# Tuning an antibody Fv against a DUF4440 protein

The target is a DUF4440 domain-containing protein from Erysipelotrichales, and the sequence used here may be a single domain of it. The site spans helices, strands and loops, mixing hydrophobic side chains with charged ones.

Target sequence: MYNTLLQLEKDFFKISKITDIIWLNDTLHDDFKEIGSSGLVFNKQDTMKALSSLKSNKEIAIYNFEFLNLKLDCWMVHYVTKDKNEMTYRTSIWLKEDRLKIIFHQATKLNGQHTLNES

Starting antibody Fv: VH: QVQLVQSGAEVKKPGSSVKVSCKASGGTLLIYPVSWVRQAPGQGLEWMGWIFQLKGLTNYAQKFQGRVIITADESSNTAYMELNSLKSEDTAVYYCAKSNNPLLALADRDLFGAFDIWGQGTMVTVSS VL: DIVLTQTPLSLPVSLGDQASISCRSSQSLLDIYGNNYLHWYLQKPGQSPKLLIYKASNRASGVPDRFSGSGSGTDFTLKISRVEAEDLGVYFCSQTYNPNSITFGAGTKLELK

Structure prediction before any mutation:
Amino acid sequence: MYNTLLQLEKDFFKISKITDIIWLNDTLHDDFKEIGSSGLVFNKQDTMKALSSLKSNKEIAIYNFEFLNLKLDCWMVHYVTKDKNEMTYRTSIWLKEDRLKIIFHQATKLNGQHTLNES
Amino acid sequence: QVQLVQSGAEVKKPGSSVKVSCKASGGTLLIYPVSWVRQAPGQGLEWMGWIFQLKGLTNYAQKFQGRVIITADESSNTAYMELNSLKSEDTAVYYCAKSNNPLLALADRDLFGAFDIWGQGTMVTVSS
Amino acid sequence: DIVLTQTPLSLPVSLGDQASISCRSSQSLLDIYGNNYLHWYLQKPGQSPKLLIYKASNRASGVPDRFSGSGSGTDFTLKISRVEAEDLGVYFCSQTYNPNSITFGAGTKLELK
């Protein structure tokens, strides 16, 4: 489960995955909600539209990946991404229905110094 | 590479309106804030407002509130700025400019970055 | 509104000189996450502005490393280590710390002596 959820989170930073409309529709829960570092809120339709319109792939490494089984078929993950000098703390909630689906994501900017262990 | 191409120069009378277009090629405007910035002859740069098309959000500088309308059309990948009740002091070059950060959560990032791509500018002359 | 004061307004140089341009903000542009929302643009004669430096110290794509940005909070500096002919024009600082009221400095004209 750790490696599966880690790979799914990595896939959201891969242009080949996030421009695949079938993959996006199948991976995003119908009630999906996310909040960006900007404070803006996006639903599934917003996120599908936004991600599928990206043209470039960013190499973003995931650090400090942690997961917690909250209950049967429900996991919460936490990790840090770094882009140049900016770090973002990310939280997602995953449900297993017919397949694993992300229902929640939140990105929060990190301040200060943090120890990073690449996952 | 994204390019922004604006509509041609216009000569307007006081009290009229102008609508300037900004068409993007090589990439979408959908997920990037697009600002309008003007420059009067021999003067500096003045921000007028921005649009974030994905969420239908607009924000206008207080000086232009009530006179400026910023819109966008996704199908044509074009943003528009309309300035009403023109005065002679509105004589300027009008630029559109794209933010360098998309406003996303899963794939990124910050609310507002710098303006990395600018249109060529549109001269609007307001004279009687 | 956040006022940006640039000095000098005119900077005469010879090619090959070092150049330094200051931008002072009426309010801190540093957020609680350590980002400085101060950007630098160059406008060459007859052209639209071009981004040089974003968030105080990051060079935009394709910008030569002779350009560097520094500073934090209220005081920012753009440096050119060796001025070339293509660097002549007007330099503007801009802040997006308040995305509801984006502002620019008055500009600094870099010109030949």

All structures and binding outcomes described here are computed rather than measured. Residues are numbered sequentially along each chain, without an antibody numbering scheme.

In the starting model, CDR-H1 and CDR-H2 lie against target residues between L40 and L54. CDR-H3 reaches target F12, E34, R90 and H105, among others, while the light chain meets target E86, K109 and N111.

## 1. Light-chain I32A

The predicted affinity of light-chain I32A is similar to that of the starting design. This CDR-L1 residue hydrogen-bonds to target N111 through its backbone, and alanine keeps that bond, which suggests that the larger side chain adds little. The edit is not kept.

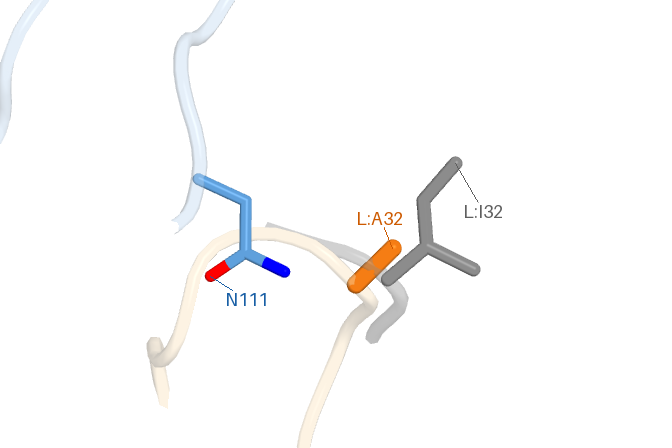
Light-chain I32A, with the old side chain in gray, the new one in orange and target N111 in blue. Dashes in these pictures mark polar contacts in a single prediction; the text goes by what most predictions agree on, which may be fewer bonds.

## 2. Heavy-chain L104M

With heavy-chain L104M, computed affinity matches that of the starting design. In CDR-H3, leucine rests against target A50 and L54. The more flexible methionine keeps A50 but exchanges L54 for F42 and T47, apparently an even trade of nonpolar contacts. Leucine stays.

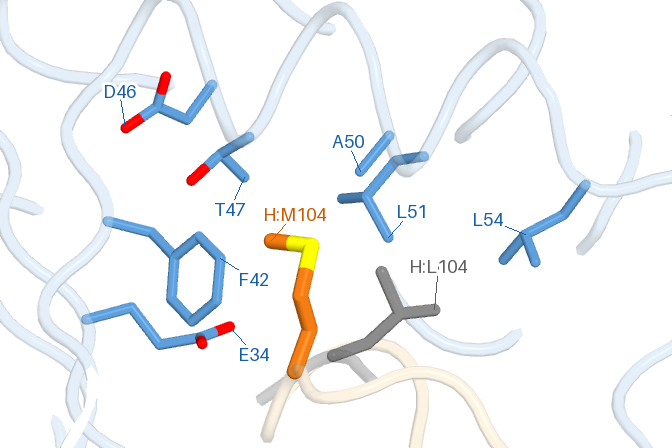
Heavy-chain L104M among target F42, T47, A50 and L54.

## 3. Heavy-chain R109D

The heavy-chain R109D variant is predicted to be a stronger binder than the starting design. The CDR-H3 arginine lies against target K58, putting two positive charges close together. Aspartate ends that pairing and only grazes target K109. Nearby, heavy-chain L103 gains a backbone hydrogen bond to target S38 and heavy-chain L104 reaches target F42, although heavy-chain L106 loses its bond to target R90.

Relief of charge repulsion is a likely reason for the gain. R109D is carried forward.

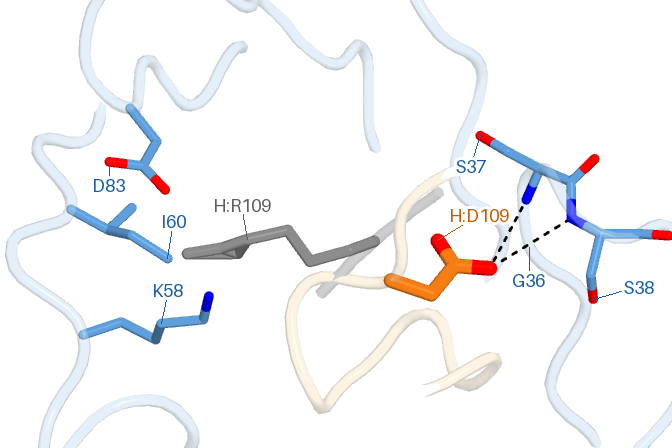
Heavy-chain R109D with target S37, S38, K58 and D83.

## 4. Heavy-chain L54W

Following heavy-chain L54W, the target is expected to be bound far worse than by the best design so far. The CDR-H2 leucine fits against target F42, D46 and K49. Tryptophan keeps the first two and touches A50 in place of K49, while the light chain picks up contacts elsewhere.

These changes do not explain so large a drop, though the bulky indole may be hard to accommodate between the target's strand and helix. The edit is dropped.

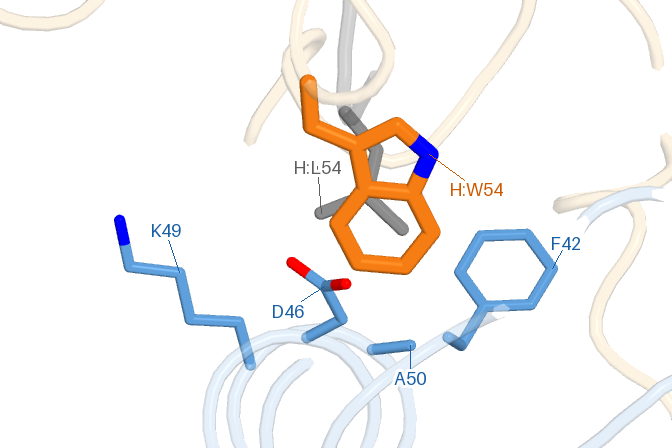
Heavy-chain L54W beside target F42, D46, K49 and A50.

## 5. Heavy-chain A105G

If heavy-chain A105G is made, the antibody is predicted to bind equally well. This CDR-H3 position forms backbone hydrogen bonds to target E34 and R90 with either residue, so the methyl group seems dispensable. Neighboring loop residues gain some contacts and lose others. Alanine is retained.

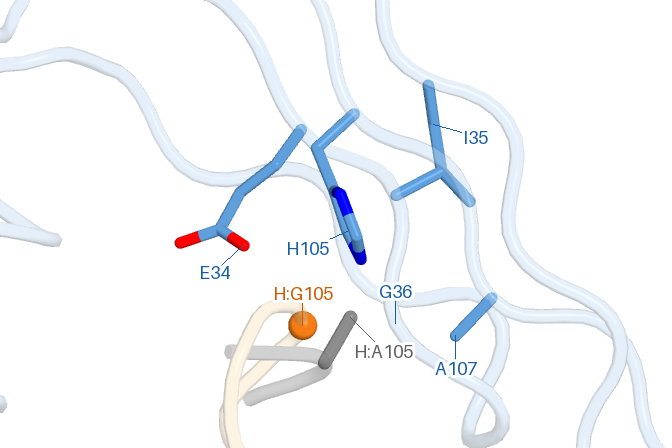
Heavy-chain A105G near target E34, G36 and H105.

## 6. Heavy-chain D109I

When heavy-chain D109I is applied, modelled binding remains about the same. Where aspartate brushes target K109, isoleucine makes a backbone hydrogen bond to target S38. The antibody shifts on the target, rearranging other CDR-H3 contacts.

Since a neutral residue does about as well as aspartate, the earlier gain probably owes more to losing arginine than to adding a negative charge. Aspartate stays.

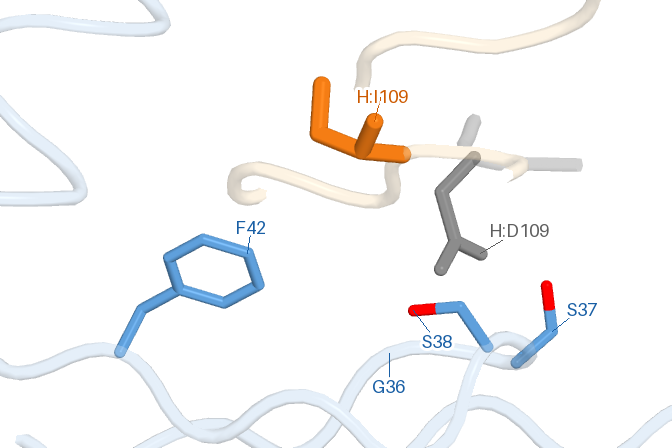
Heavy-chain D109I with target G36, S37, S38 and F42.

## 7. Heavy-chain L111Y

For heavy-chain L111Y, predicted affinity is similar to that of the best design so far. The CDR-H3 leucine touches target S37, whereas tyrosine only skims target K109. Heavy-chain D110 gains a hydrogen bond to target S38, but heavy-chain D109 approaches the like-charged target D83 and heavy-chain L103 lets go of target S38. These effects may cancel, and the edit is set aside.

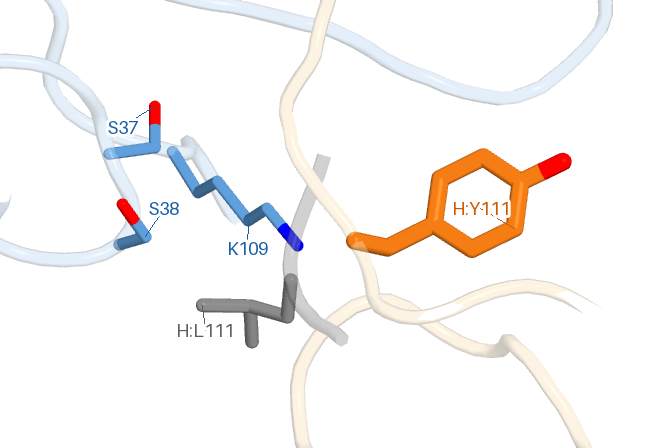
Heavy-chain L111Y near target S37, S38 and K109.

## 8. Heavy-chain D110T

Heavy-chain D110T leaves computed affinity level with the best design so far. This CDR-H3 aspartate has only marginal contact with target K109, and threonine is just as loosely engaged with target E86 and K109. The charge here appears to matter little, and aspartate remains.

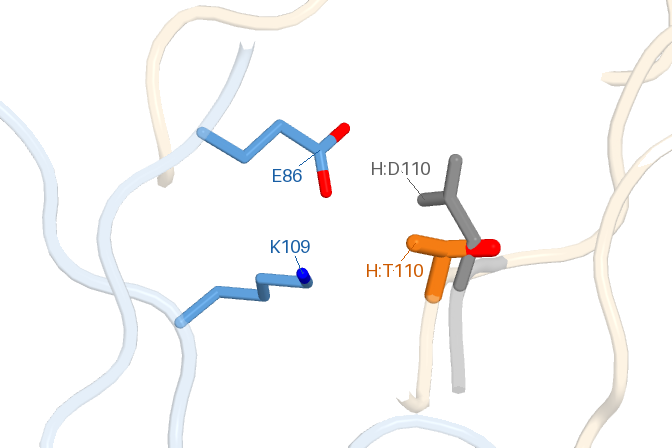
Heavy-chain D110T beside target E86 and K109.

## 9. Heavy-chain L106F

The heavy-chain L106F variant is a stronger predicted binder than the best design so far. The CDR-H3 leucine sits among target F12, F32, L51 and H105, with a backbone hydrogen bond to E34. Phenylalanine gives up that bond and the F32 contact, but adds packing against target F13, E34 and I102.

A larger, flat ring plausibly fills this aromatic-rich pocket more fully, outweighing the hydrogen bonds lost here and at heavy-chain L103 and A105. L106F is carried forward with R109D.

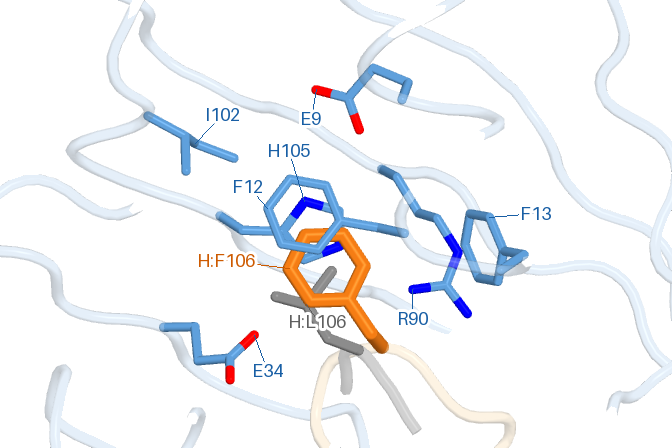
Heavy-chain L106F among target F12, F13, E34, I102 and H105.

## 10. Heavy-chain L103I

After heavy-chain L103I, the target is expected to be bound about as well as by the best design so far. The CDR-H3 side chain moves from target L40 to F42, and heavy-chain P102 gains contact with target L54. An equally sized aliphatic residue seems to swap one hydrophobic neighbor for another at little cost. The edit is not adopted.

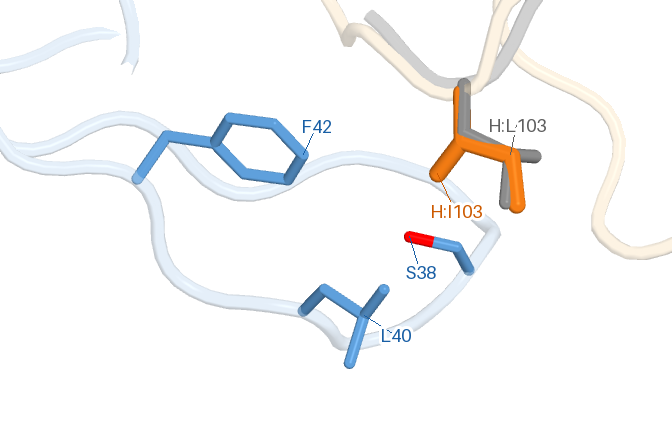
Heavy-chain L103I with target S38, L40 and F42.

## 11. Light-chain N58S

If light-chain N58S is made, the antibody is modelled to bind equally well. The CDR-L2 asparagine hardly reaches target N85, and serine has no consistent target contact. So peripheral a position probably has little to lose from a shorter side chain. Asparagine stays.

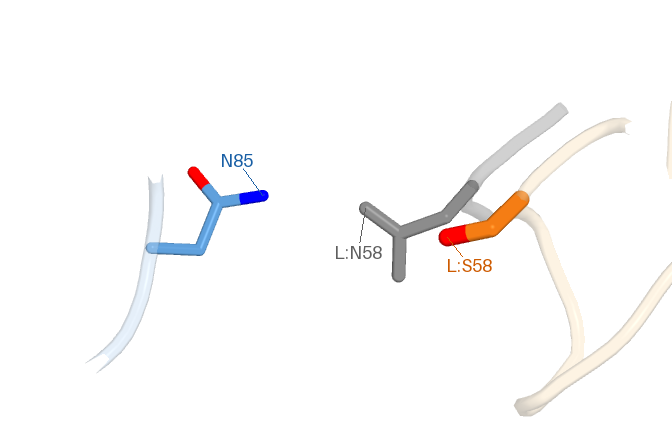
Light-chain N58S and target N85.

## 12. Light-chain Y33I

When light-chain Y33I is applied, predicted binding is essentially unchanged. The CDR-L1 tyrosine lies against target K109 and N111, and isoleucine against K109 and L110. Neither the ring nor its hydroxyl appears necessary along this stretch. The design keeps tyrosine.

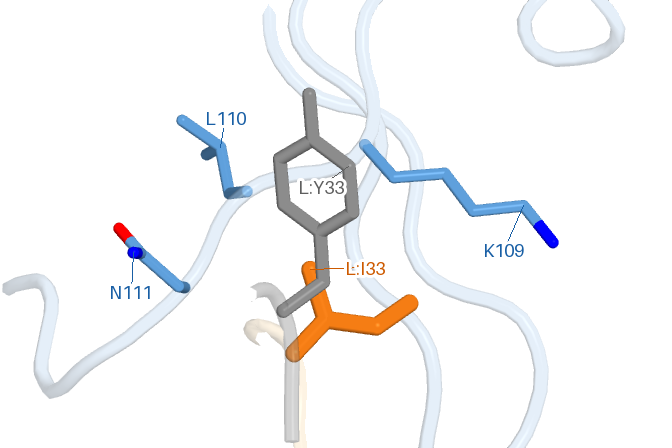
Light-chain Y33I alongside target K109, L110 and N111.

## 13. Heavy-chain L103F

Predicted affinity for heavy-chain L103F is lower than for the best design so far. Phenylalanine leaves leucine's partner, target L40, for E34, F42 and A50, and the antibody sits differently. Despite some new contacts nearby, heavy-chain L104 loses target A50, heavy-chain A105 loses its hydrogen bond to target R90, and heavy-chain F106 loses target L51.

Because isoleucine is tolerated here, the likely trouble is that the larger ring displaces the rest of the loop. The edit is discarded.

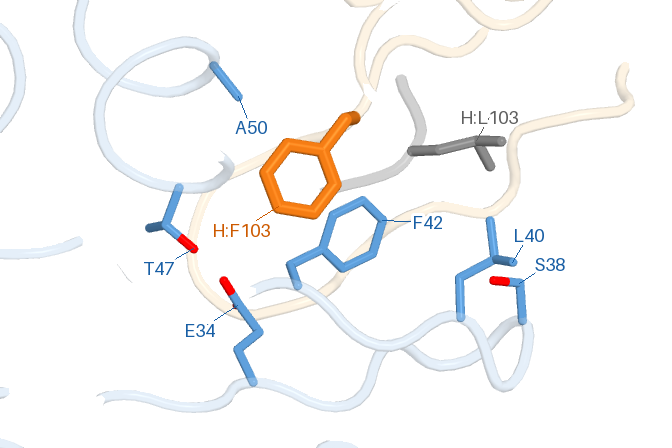
Heavy-chain L103F among target E34, L40, F42 and A50.

## 14. Heavy-chain F106I

With heavy-chain F106I, computed affinity decreases relative to the best design so far. Isoleucine no longer reaches target F13 or I102 and returns to the contacts leucine makes, including the backbone hydrogen bond to target E34. A new salt bridge between heavy-chain D109 and target K58 does not make up the difference.

Both aliphatic residues fall short of phenylalanine, supporting the idea that this pocket rewards the ring's size and shape. Phenylalanine stays.

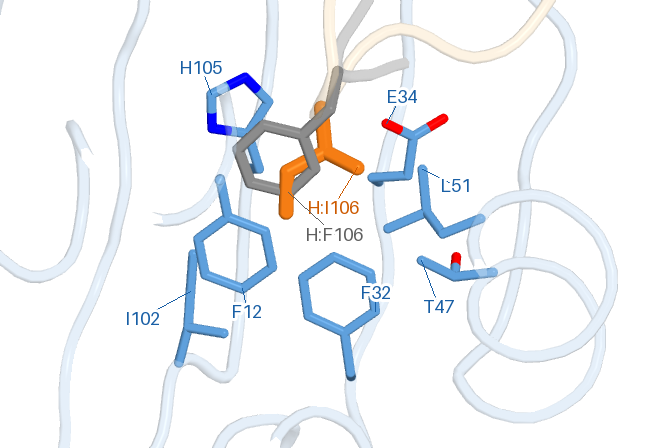
Heavy-chain F106I with target F12, F32, L51, I102 and H105.

## 15. Heavy-chain A105P

The heavy-chain A105P variant is predicted to bind more strongly than the best design so far. Alanine touches target E34 and hydrogen-bonds through its backbone to R90. Proline loses that bond but keeps E34 and adds target F42, T47 and L51. Next door, heavy-chain F106 trades target L51 for F32.

Proline's ring offers nonpolar surface that alanine and glycine lack, and it may also stiffen CDR-H3 in a suitable shape. The edit is kept.

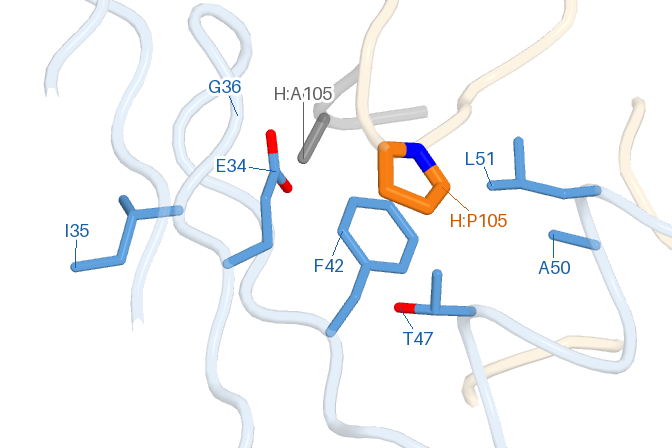
Heavy-chain A105P among target E34, F42, T47 and L51.

## The resulting design

The best design overall carries heavy-chain A105P/L106F/R109D. It is predicted to bind far better than the starting design, and its interface is modelled with confidence.

Final antibody Fv: VH: QVQLVQSGAEVKKPGSSVKVSCKASGGTLLIYPVSWVRQAPGQGLEWMGWIFQLKGLTNYAQKFQGRVIITADESSNTAYMELNSLKSEDTAVYYCAKSNNPLLPFADDDLFGAFDIWGQGTMVTVSS VL: DIVLTQTPLSLPVSLGDQASISCRSSQSLLDIYGNNYLHWYLQKPGQSPKLLIYKASNRASGVPDRFSGSGSGTDFTLKISRVEAEDLGVYFCSQTYNPNSITFGAGTKLELK

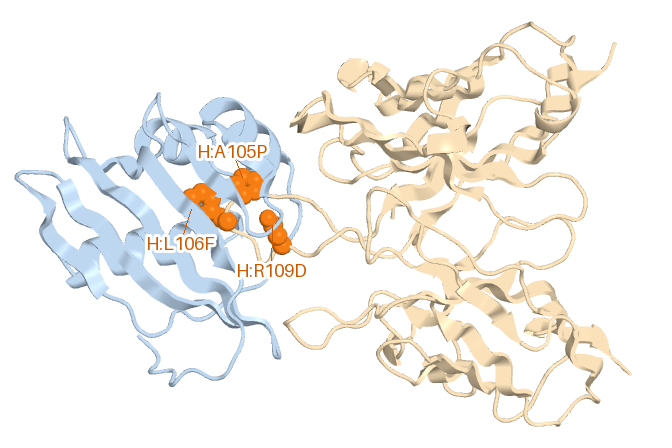
The whole final complex, with the target in pale blue, the antibody in pale orange and the side chains of heavy-chain A105P/L106F/R109D as orange spheres.

## What this target wants from a binder

The predictions favor a hydrophobic CDR-H3 tip. Heavy-chain position 106 does best with phenylalanine in the pocket formed by target F12, F13, F32, I102 and H105, and heavy-chain position 105 with proline against target E34, F42, T47 and L51. Medium-sized nonpolar side chains suit heavy-chain positions 54, 103 and 104, which cover target L40, F42, A50 and L54.

Around this core, the final model has salt bridges from heavy-chain K55, E74 and D108 to target D46, K49 and R90, respectively, although no variant tests them. The edits tried at heavy-chain positions 110 and 111 and in the light chain make little predicted difference.

The predictions argue against arginine at heavy-chain position 109, near target K58, where aspartate and isoleucine serve about equally. They also disfavor tryptophan at heavy-chain position 54 and phenylalanine at heavy-chain position 103: added aromatic bulk appears to pay only where the target has a pocket to receive it.